The target was SsrA-binding protein from the Patescibacteria group.

Target sequence: MRIENKRAKFDYEVAETFEAGLILTGGEVKSIKAGQVNLTGARIIEKNGRLFVVGMSVPRYQFATDSEYDPGRIRELLFHKKEVTSILSKKQAHGLTLVALSAYNKGDLIKLEIGLVRGKKKYEKREQMKKRDEELALARRLKK

Starting nanobody, numbered sequentially along the chain: EVQLVESGGGLVQAGGSLRLSCVASGINIAEEYMAWYRQPPGNERDWVATIFEDITNYADSVKGRFTVSRDNAKNTLYLQMNSLEPEDTATYYCWDQFNKIWGQGTLVTVSS

A model of the two together, with the target as the first chain:
Amino acid sequence: MRIENKRAKFDYEVAETFEAGLILTGGEVKSIKAGQVNLTGARIIEKNGRLFVVGMSVPRYQFATDSEYDPGRIRELLFHKKEVTSILSKKQAHGLTLVALSAYNKGDLIKLEIGLVRGKKKYEKREQMKKRDEELALARRLKK
Amino acid sequence: EVQLVESGGGLVQAGGSLRLSCVASGINIAEEYMAWYRQPPGNERDWVATIFEDITNYADSVKGRFTVSRDNAKNTLYLQMNSLEPEDTATYYCWDQFNKIWGQGTLVTVSS
Repeated sequence: MRIENKRAKFDYEVAETFEAGLILTGGEVKSIKAGQVNLTGARIIEKNGRLFVVGMSVPRYQFATDSEYDPGRIRELLFHKKEVTSILSKKQAHGLTLVALSAYNKGDLIKLEIGLVRGKKKYEKREQMKKRDEELALARRLKK
Repeated sequence: EVQLVESGGGLVQAGGSLRLSCVASGINIAEEYMAWYRQPPGNERDWVATIFEDITNYADSVKGRFTVSRDNAKNTLYLQMNSLEPEDTATYYCWDQFNKIWGQGTLVTVSS
């Protein structure tokens, strides 16, 4: 299972990526393994030397008994302190933004791919869309 | 030292309203992930509402009736509870996710 933050990959140029663990409930793990996670608009924040994902939506697992679940609760990313310091140093030095790029399982564990990214300019987005349209048109012709 | 002190609980009739306060010290509430939880008698704590920056979220059982807000100048978190039902009877706690600190709680009793 792997779920992509497609909006982020459209909006941003990725400079570097990192793999993070997450502190999750059993219900959350089950929902994510079933592909029920939304990363659209998810971002990474720092507080007191720790990194968190905000806006990662995990729907309540259908067999969970808790009716008082916050699907958008913040979730701490598991990094060593040295790793956090390094990531934040690079972010500041290059004026970059931290975003969530994908969620996936690695064995029984759930991992979050985060990225140091830079916003794409309007003309870069138009060129990407133009290239995609050309590839689609070509694919239609080859289908014949 | 981070401290959270809830107040405003009490006895109220069903259909009534109550406003809870959580005064924070040792932190800047504007920069924190704050939440309200409640513990009904004999049950576990349940999530009620969350506020972080401009984002608020509510449990389905309270949506439309409860409003979480804050006053950054007073460093205070609020929970406005309207259209109260007996099922809302609980001890209400404020929670600071980043510091992992609970307040002492304030009891709300809703009579029928």

All structures and binding effects described here were predicted by computation rather than measured in a laboratory.

## Mutant 1: N57E

Predicted affinity for the N57E mutant went down relative to the starting design, which remained the baseline. Asn57, in the binder's CDR2, had only grazed Asp70 in a target loop. The mutant could not be placed reliably on the target, so its contacts were unknown, but a glutamate here would plausibly be repelled by that aspartate.

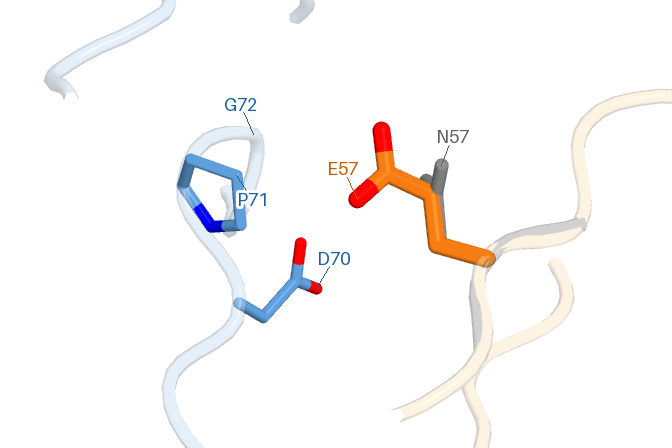
N57E laid onto the earlier design's pose, with the old side chain in gray, the new one in orange, and target Asp70, Pro71 and Gly72 in blue. These views use one predicted model apiece and draw its polar contacts as dashes; some don't hold up in repeat predictions, and the text doesn't count them.

## Mutant 2: Y33H

Under Y33H, computed affinity moved downward, and the baseline stood. Tyr33, in CDR1, had hydrogen-bonded to target Asp70 and rested against target Ile74. No dependable binding mode emerged with histidine. Its ring is smaller and more polar, so it may have reached less far and covered the isoleucine less well.

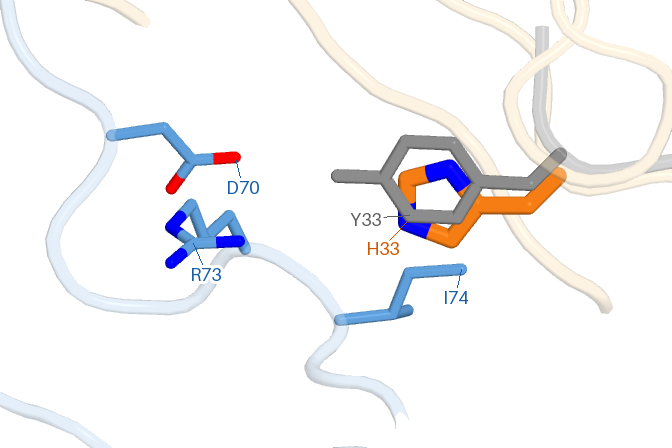
Y33H with target Asp70, Arg73 and Ile74.

## Mutant 3: Y33E

Introducing Y33E was predicted to weaken binding greatly, so it was not kept. The mutant's position on the target was uncertain. Glutamate probably suited neither of the tyrosine's partners, offering a like charge to Asp70 and little nonpolar surface to Ile74.

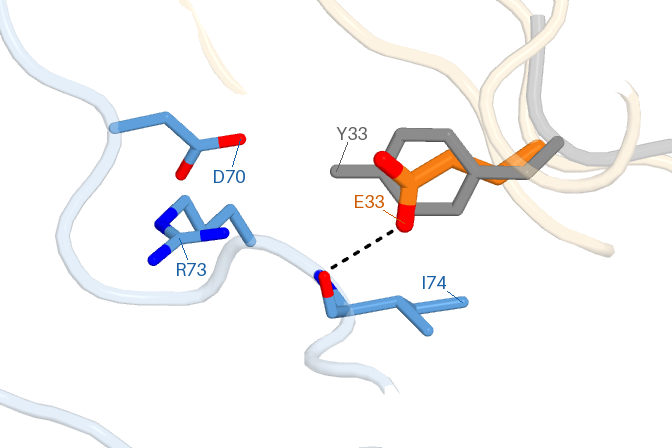
Y33E with target Asp70, Arg73 and Ile74.

## Mutant 4: Y33R

Computed against the baseline, Y33R came out negative for binding and was dropped. Arginine could in principle pair with target Asp70, yet no trustworthy complex was obtained. With both charges disfavored, the tyrosine's broad, neutral ring seemed more valuable here than an opportunity for a salt bridge.

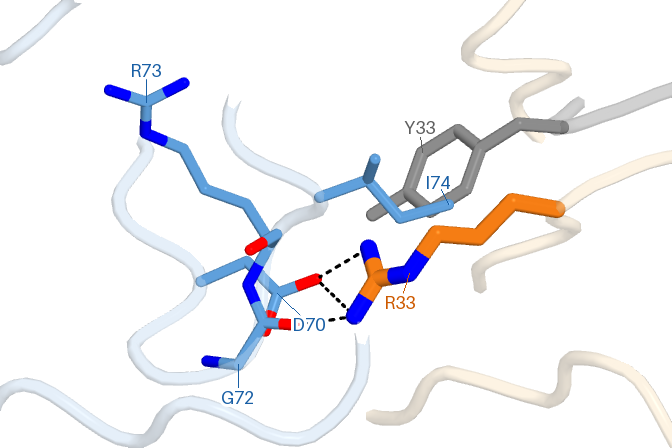
Y33R with target Asp70, Gly72, Arg73 and Ile74.

## Mutant 5: N57R

N57R produced much tighter predicted binding and became the new baseline. Where asparagine had made only a glancing contact, arginine formed a salt bridge with target Asp70, hydrogen-bonded to the backbone of target Gly72, and lay against both residues. Its long side chain ends in a positively charged guanidinium group with several hydrogen-bond donors, well suited to an acidic loop with accessible backbone. This also fitted the decline with glutamate at the same position.

Elsewhere in the binder, Tyr33 gained a hydrogen bond to the backbone of target Ile74 and Ala59 met target Glu68, while Thr50 lost its hydrogen bond to Asp70.

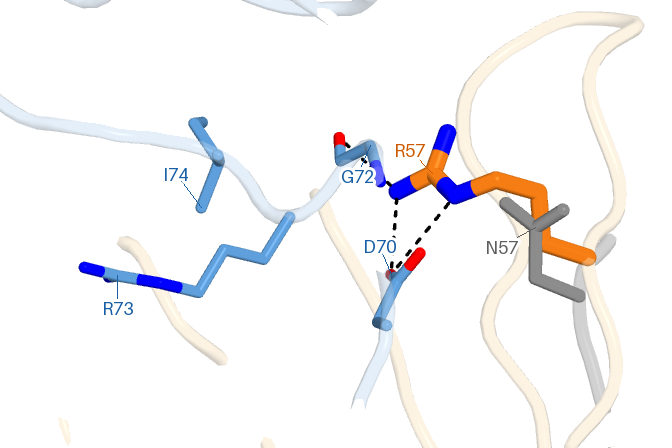
N57R with target Asp70, Gly72, Arg73 and Ile74.

## Mutant 6: N99D

The binder bearing N99D underperformed the baseline in the prediction and was set aside. Asn99, in CDR3, had brushed target Asn48, whereas aspartate made no lasting contact. Binder Thr50 regained its hydrogen bond to target Asp70, but binder Arg57 no longer lay closely against that residue. These small shifts did not clearly explain the decline.

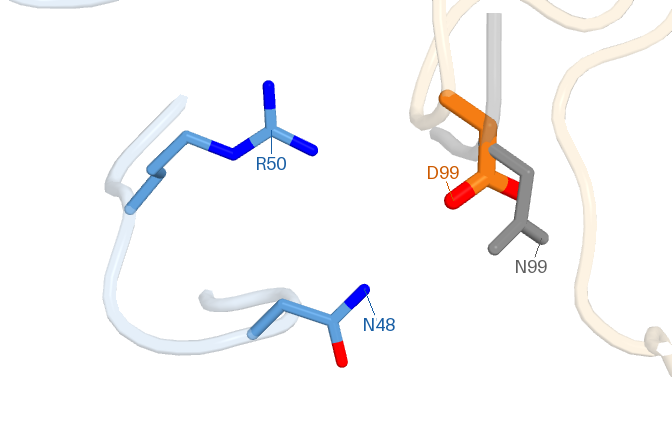
N99D with target Asn48 and Arg50.

## Mutant 7: F98E

Predicted affinity for the F98E mutant fell sharply, leaving the baseline unchanged. Phe98, in CDR3, had nestled against Ile45, Lys47, Phe52 and Ile74 of the target, with its backbone hydrogen-bonded to target Arg50. The mutant had no reliable placement. Although lysine and arginine were close by, this patch was largely nonpolar, and burying a carboxylate there probably cost more than their charges could repay.

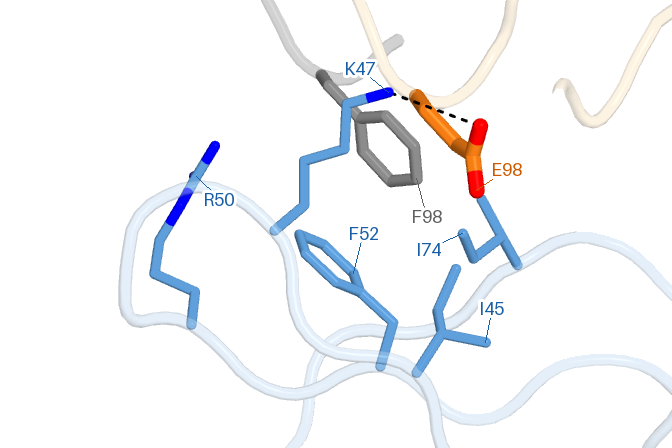
F98E with target Ile45, Lys47, Arg50, Phe52 and Ile74.

## Mutant 8: R57K

Under R57K, modelled affinity moved steeply downward, so arginine stayed. Lysine preserved the positive charge, but the complex could no longer be modelled with confidence. Charge alone was apparently insufficient: lysine's shorter side chain and single amino group may have been unable to engage target Asp70 and the Gly72 backbone together, as arginine had.

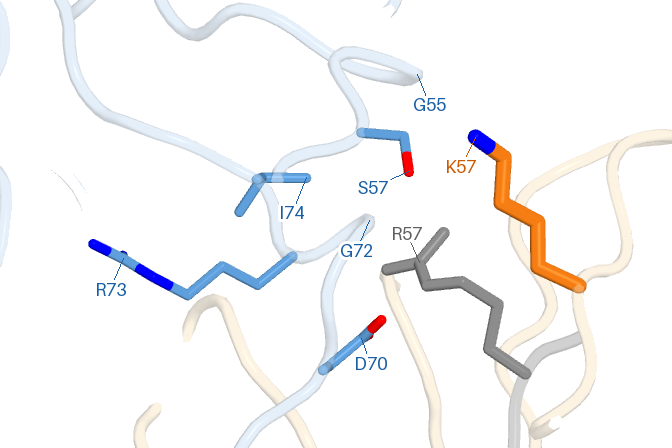
R57K with target Gly55, Ser57, Asp70, Gly72, Arg73 and Ile74.

## Mutant 9: Q97I

With Q97I in the binder, binding was expected to weaken considerably, and the mutation was discarded. Gln97, in CDR3, had leaned on target Ile74. Isoleucine did the same, and binder Thr50 even recovered its hydrogen bond to target Asp70, so the contacts did not account for the loss. A more hydrophobic side chain beside a hydrophobic partner was no guarantee of improvement.

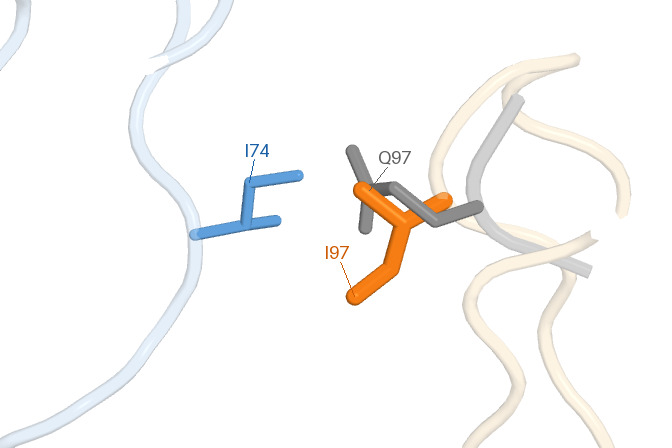
Q97I with target Ile74.

## Mutant 10: F52Y

Computed against the baseline, F52Y was roughly flat for binding and was not adopted. The binder's Phe52, in CDR2, had rested on target Ile45, while tyrosine rested on target Val54. Trading one nonpolar strand residue for another apparently changed little, and the added hydroxyl found no hydrogen-bonding partner on the target.

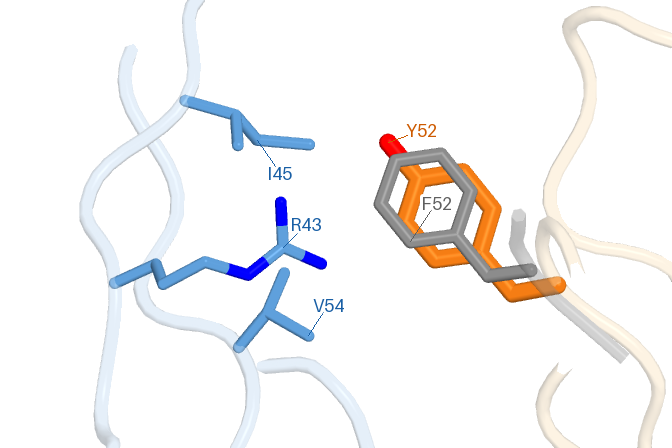
F52Y with target Arg43, Ile45 and Val54.

## Mutant 11: E53Y

E53Y produced looser predicted binding than the baseline, which was retained. Glu53, in CDR2, had formed a salt bridge with Arg43 on a target strand. Tyrosine made no persistent contact in its place, so the loss of the charge pair was the likeliest cause.

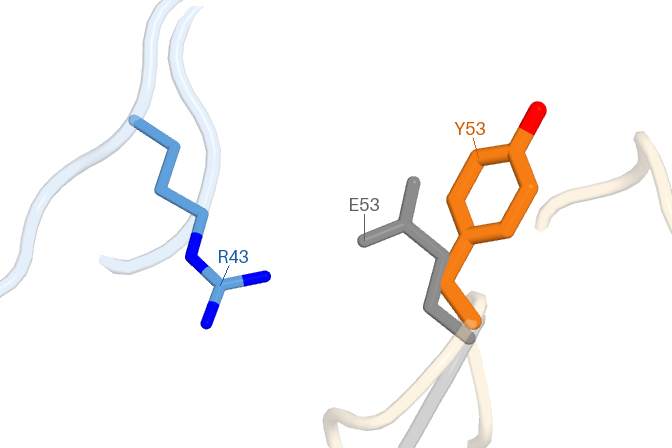
E53Y with target Arg43.

## Mutant 12: E53D

The binder bearing E53D was predicted to perform about like the baseline, and glutamate was kept. The shorter aspartate still formed the salt bridge with target Arg43, although the backbone of binder Phe98 lost its hydrogen bond to target Arg50. Read alongside E53Y, this suggested that negative charge mattered more at position 53 than exact length.

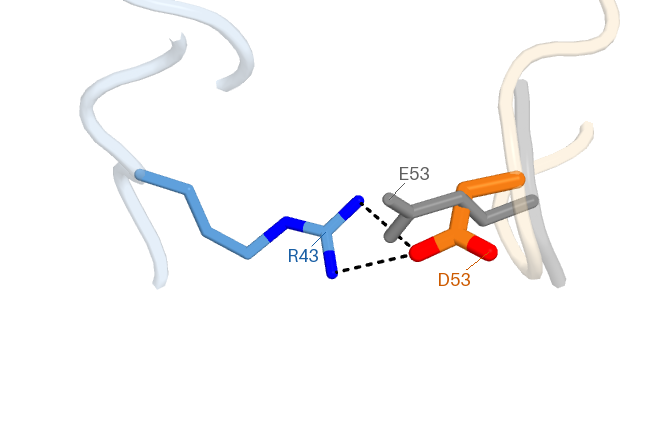
E53D with target Arg43.

## Mutant 13: Y33L

Predicted affinity for the Y33L mutant dropped a long way, and the baseline held. At this stage Tyr33 lay against target Ile74 and hydrogen-bonded to its backbone. With leucine, the binding mode was unresolved. Leucine is nonpolar but lacks tyrosine's reach, flat ring and hydroxyl. Together with the histidine, glutamate and arginine mutants, this pointed to a need for tyrosine's particular size and chemistry.

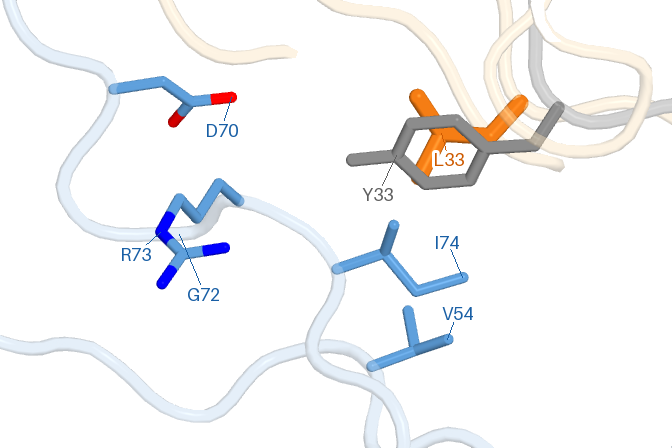
Y33L with target Val54, Asp70, Gly72, Arg73 and Ile74.

## Mutant 14: T50F

Under T50F, computed affinity moved far downward, so the mutation was not carried forward. Thr50, in CDR2, was only in slight contact with target Asp70, and the mutant gave no credible arrangement of the complex. A bulky ring may have crowded the spot where Asp70 met binder Arg57. A light contact did not necessarily mean there was room to spare.

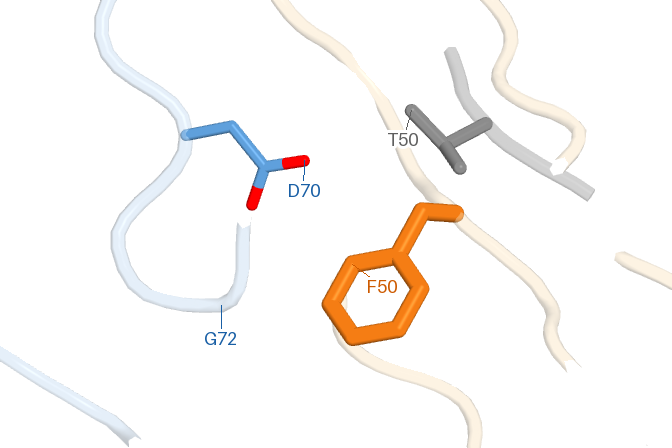
T50F with target Asp70 and Gly72.

## Mutant 15: F98I

Introducing F98I was predicted to improve binding, and this mutant became the baseline. Isoleucine gave up the phenylalanine's contact with target Ile45 but still fitted against target Lys47, Phe52 and Ile74, and the backbone hydrogen bond to target Arg50 survived. Considered with F98E, this implied that the site needed a nonpolar side chain, though not an aromatic one.

The smaller residue may also have let the binder settle differently. Its Tyr33 gained a hydrogen bond to the backbone of target Gly72 and a contact with target Arg73, and its Asp46 met target Ser67, while its Arg57 lay less closely against target Asp70.

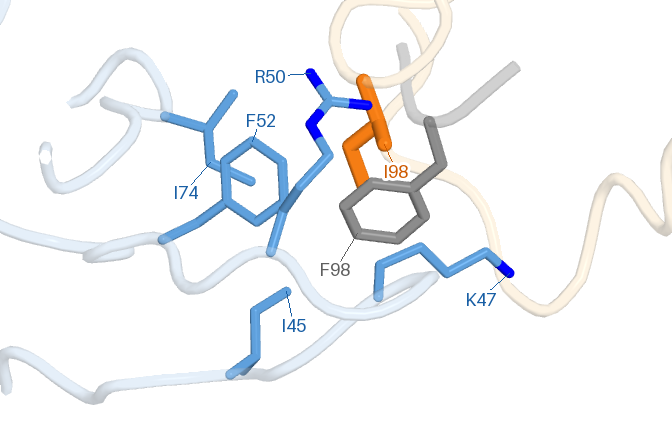
F98I with target Ile45, Lys47, Arg50, Phe52 and Ile74.

## Mutant 16: F52D

Computed against the baseline, F52D was positive for binding and was carried forward. The binder's Phe52 had by now been resting on target Val54, whereas aspartate only skimmed target Gly72 and Ile74.

The more telling changes were nearby. Binder Tyr33 gave up its contact with target Arg73 and its hydrogen bonds to the Gly72 and Ile74 backbones, and instead lay against target Ile45 and Val54. Binder Gln97 took over hydrogen bonding to the Ile74 backbone. Removing the ring at position 52 plausibly opened that nonpolar surface to Tyr33, which would also explain why the similarly bulky F52Y had changed little. Whether aspartate's charge helped was not established.

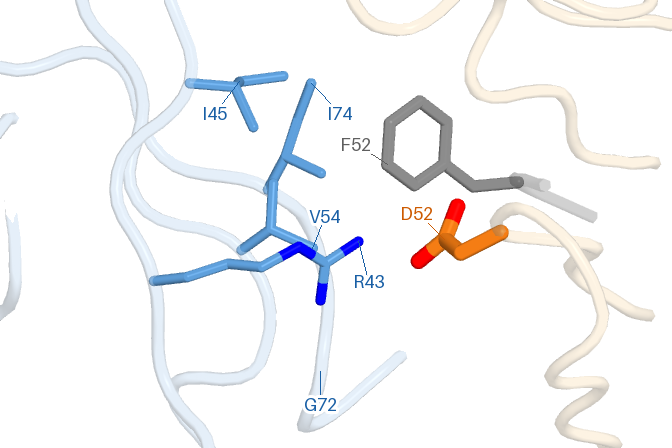
F52D with target Arg43, Ile45, Val54, Gly72 and Ile74.

## The resulting design

The best design overall combined N57R, F98I and F52D. It had a confidently modelled interface and was predicted to bind far better than the starting nanobody.

Final sequence: EVQLVESGGGLVQAGGSLRLSCVASGINIAEEYMAWYRQPPGNERDWVATIDEDITRYADSVKGRFTVSRDNAKNTLYLQMNSLEPEDTATYYCWDQINKIWGQGTLVTVSS

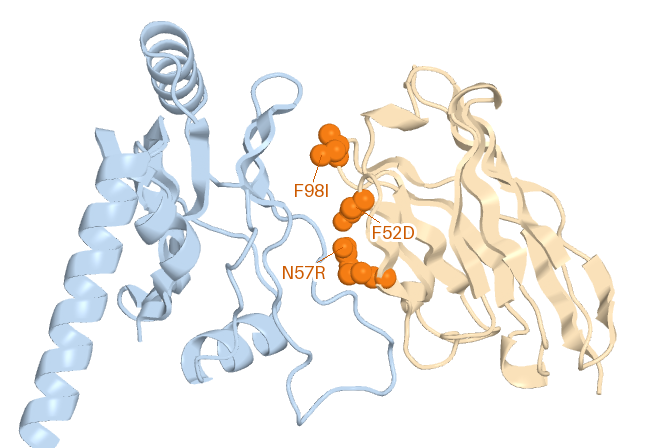
The whole final complex, with the target in pale blue, the binder in pale orange, and the side chains that differ from the start as orange spheres.

## What the target wanted from a binder

The predictions favored nonpolar coverage of the patch formed by target Ile45, Phe52, Val54 and Ile74. Tyrosine at binder position 33 outdid every replacement tried, and isoleucine at 98 was preferred to phenylalanine. At binder position 52, a small aspartate was better than a ring, probably because it left room for Tyr33. Glutamine was favored at 97, where it ultimately both touched Ile74 and hydrogen-bonded to its backbone.

Around that patch, the predictions favored specific polar partners: arginine at binder position 57 for target Asp70 and the Gly72 backbone, either acidic residue at 53 for target Arg43, and the small threonine at 50, which hydrogen-bonded to Asp70 in the final model. The binder's Trp47 also lay along the target loop from Glu68 to Pro71, with its Ala59 and Ser61 meeting Glu68, though none of these was varied. Binder Lys100 sat near the like charge of target Arg50, an untested possible liability.

The predictions argued against acidic side chains at binder positions 33, 57, 98 and 99, against bulk at 50, and against removing the negative charge at 53. They also disfavored lysine at 57 and isoleucine at 97, reasonable-looking substitutions that both brought large losses in predicted affinity.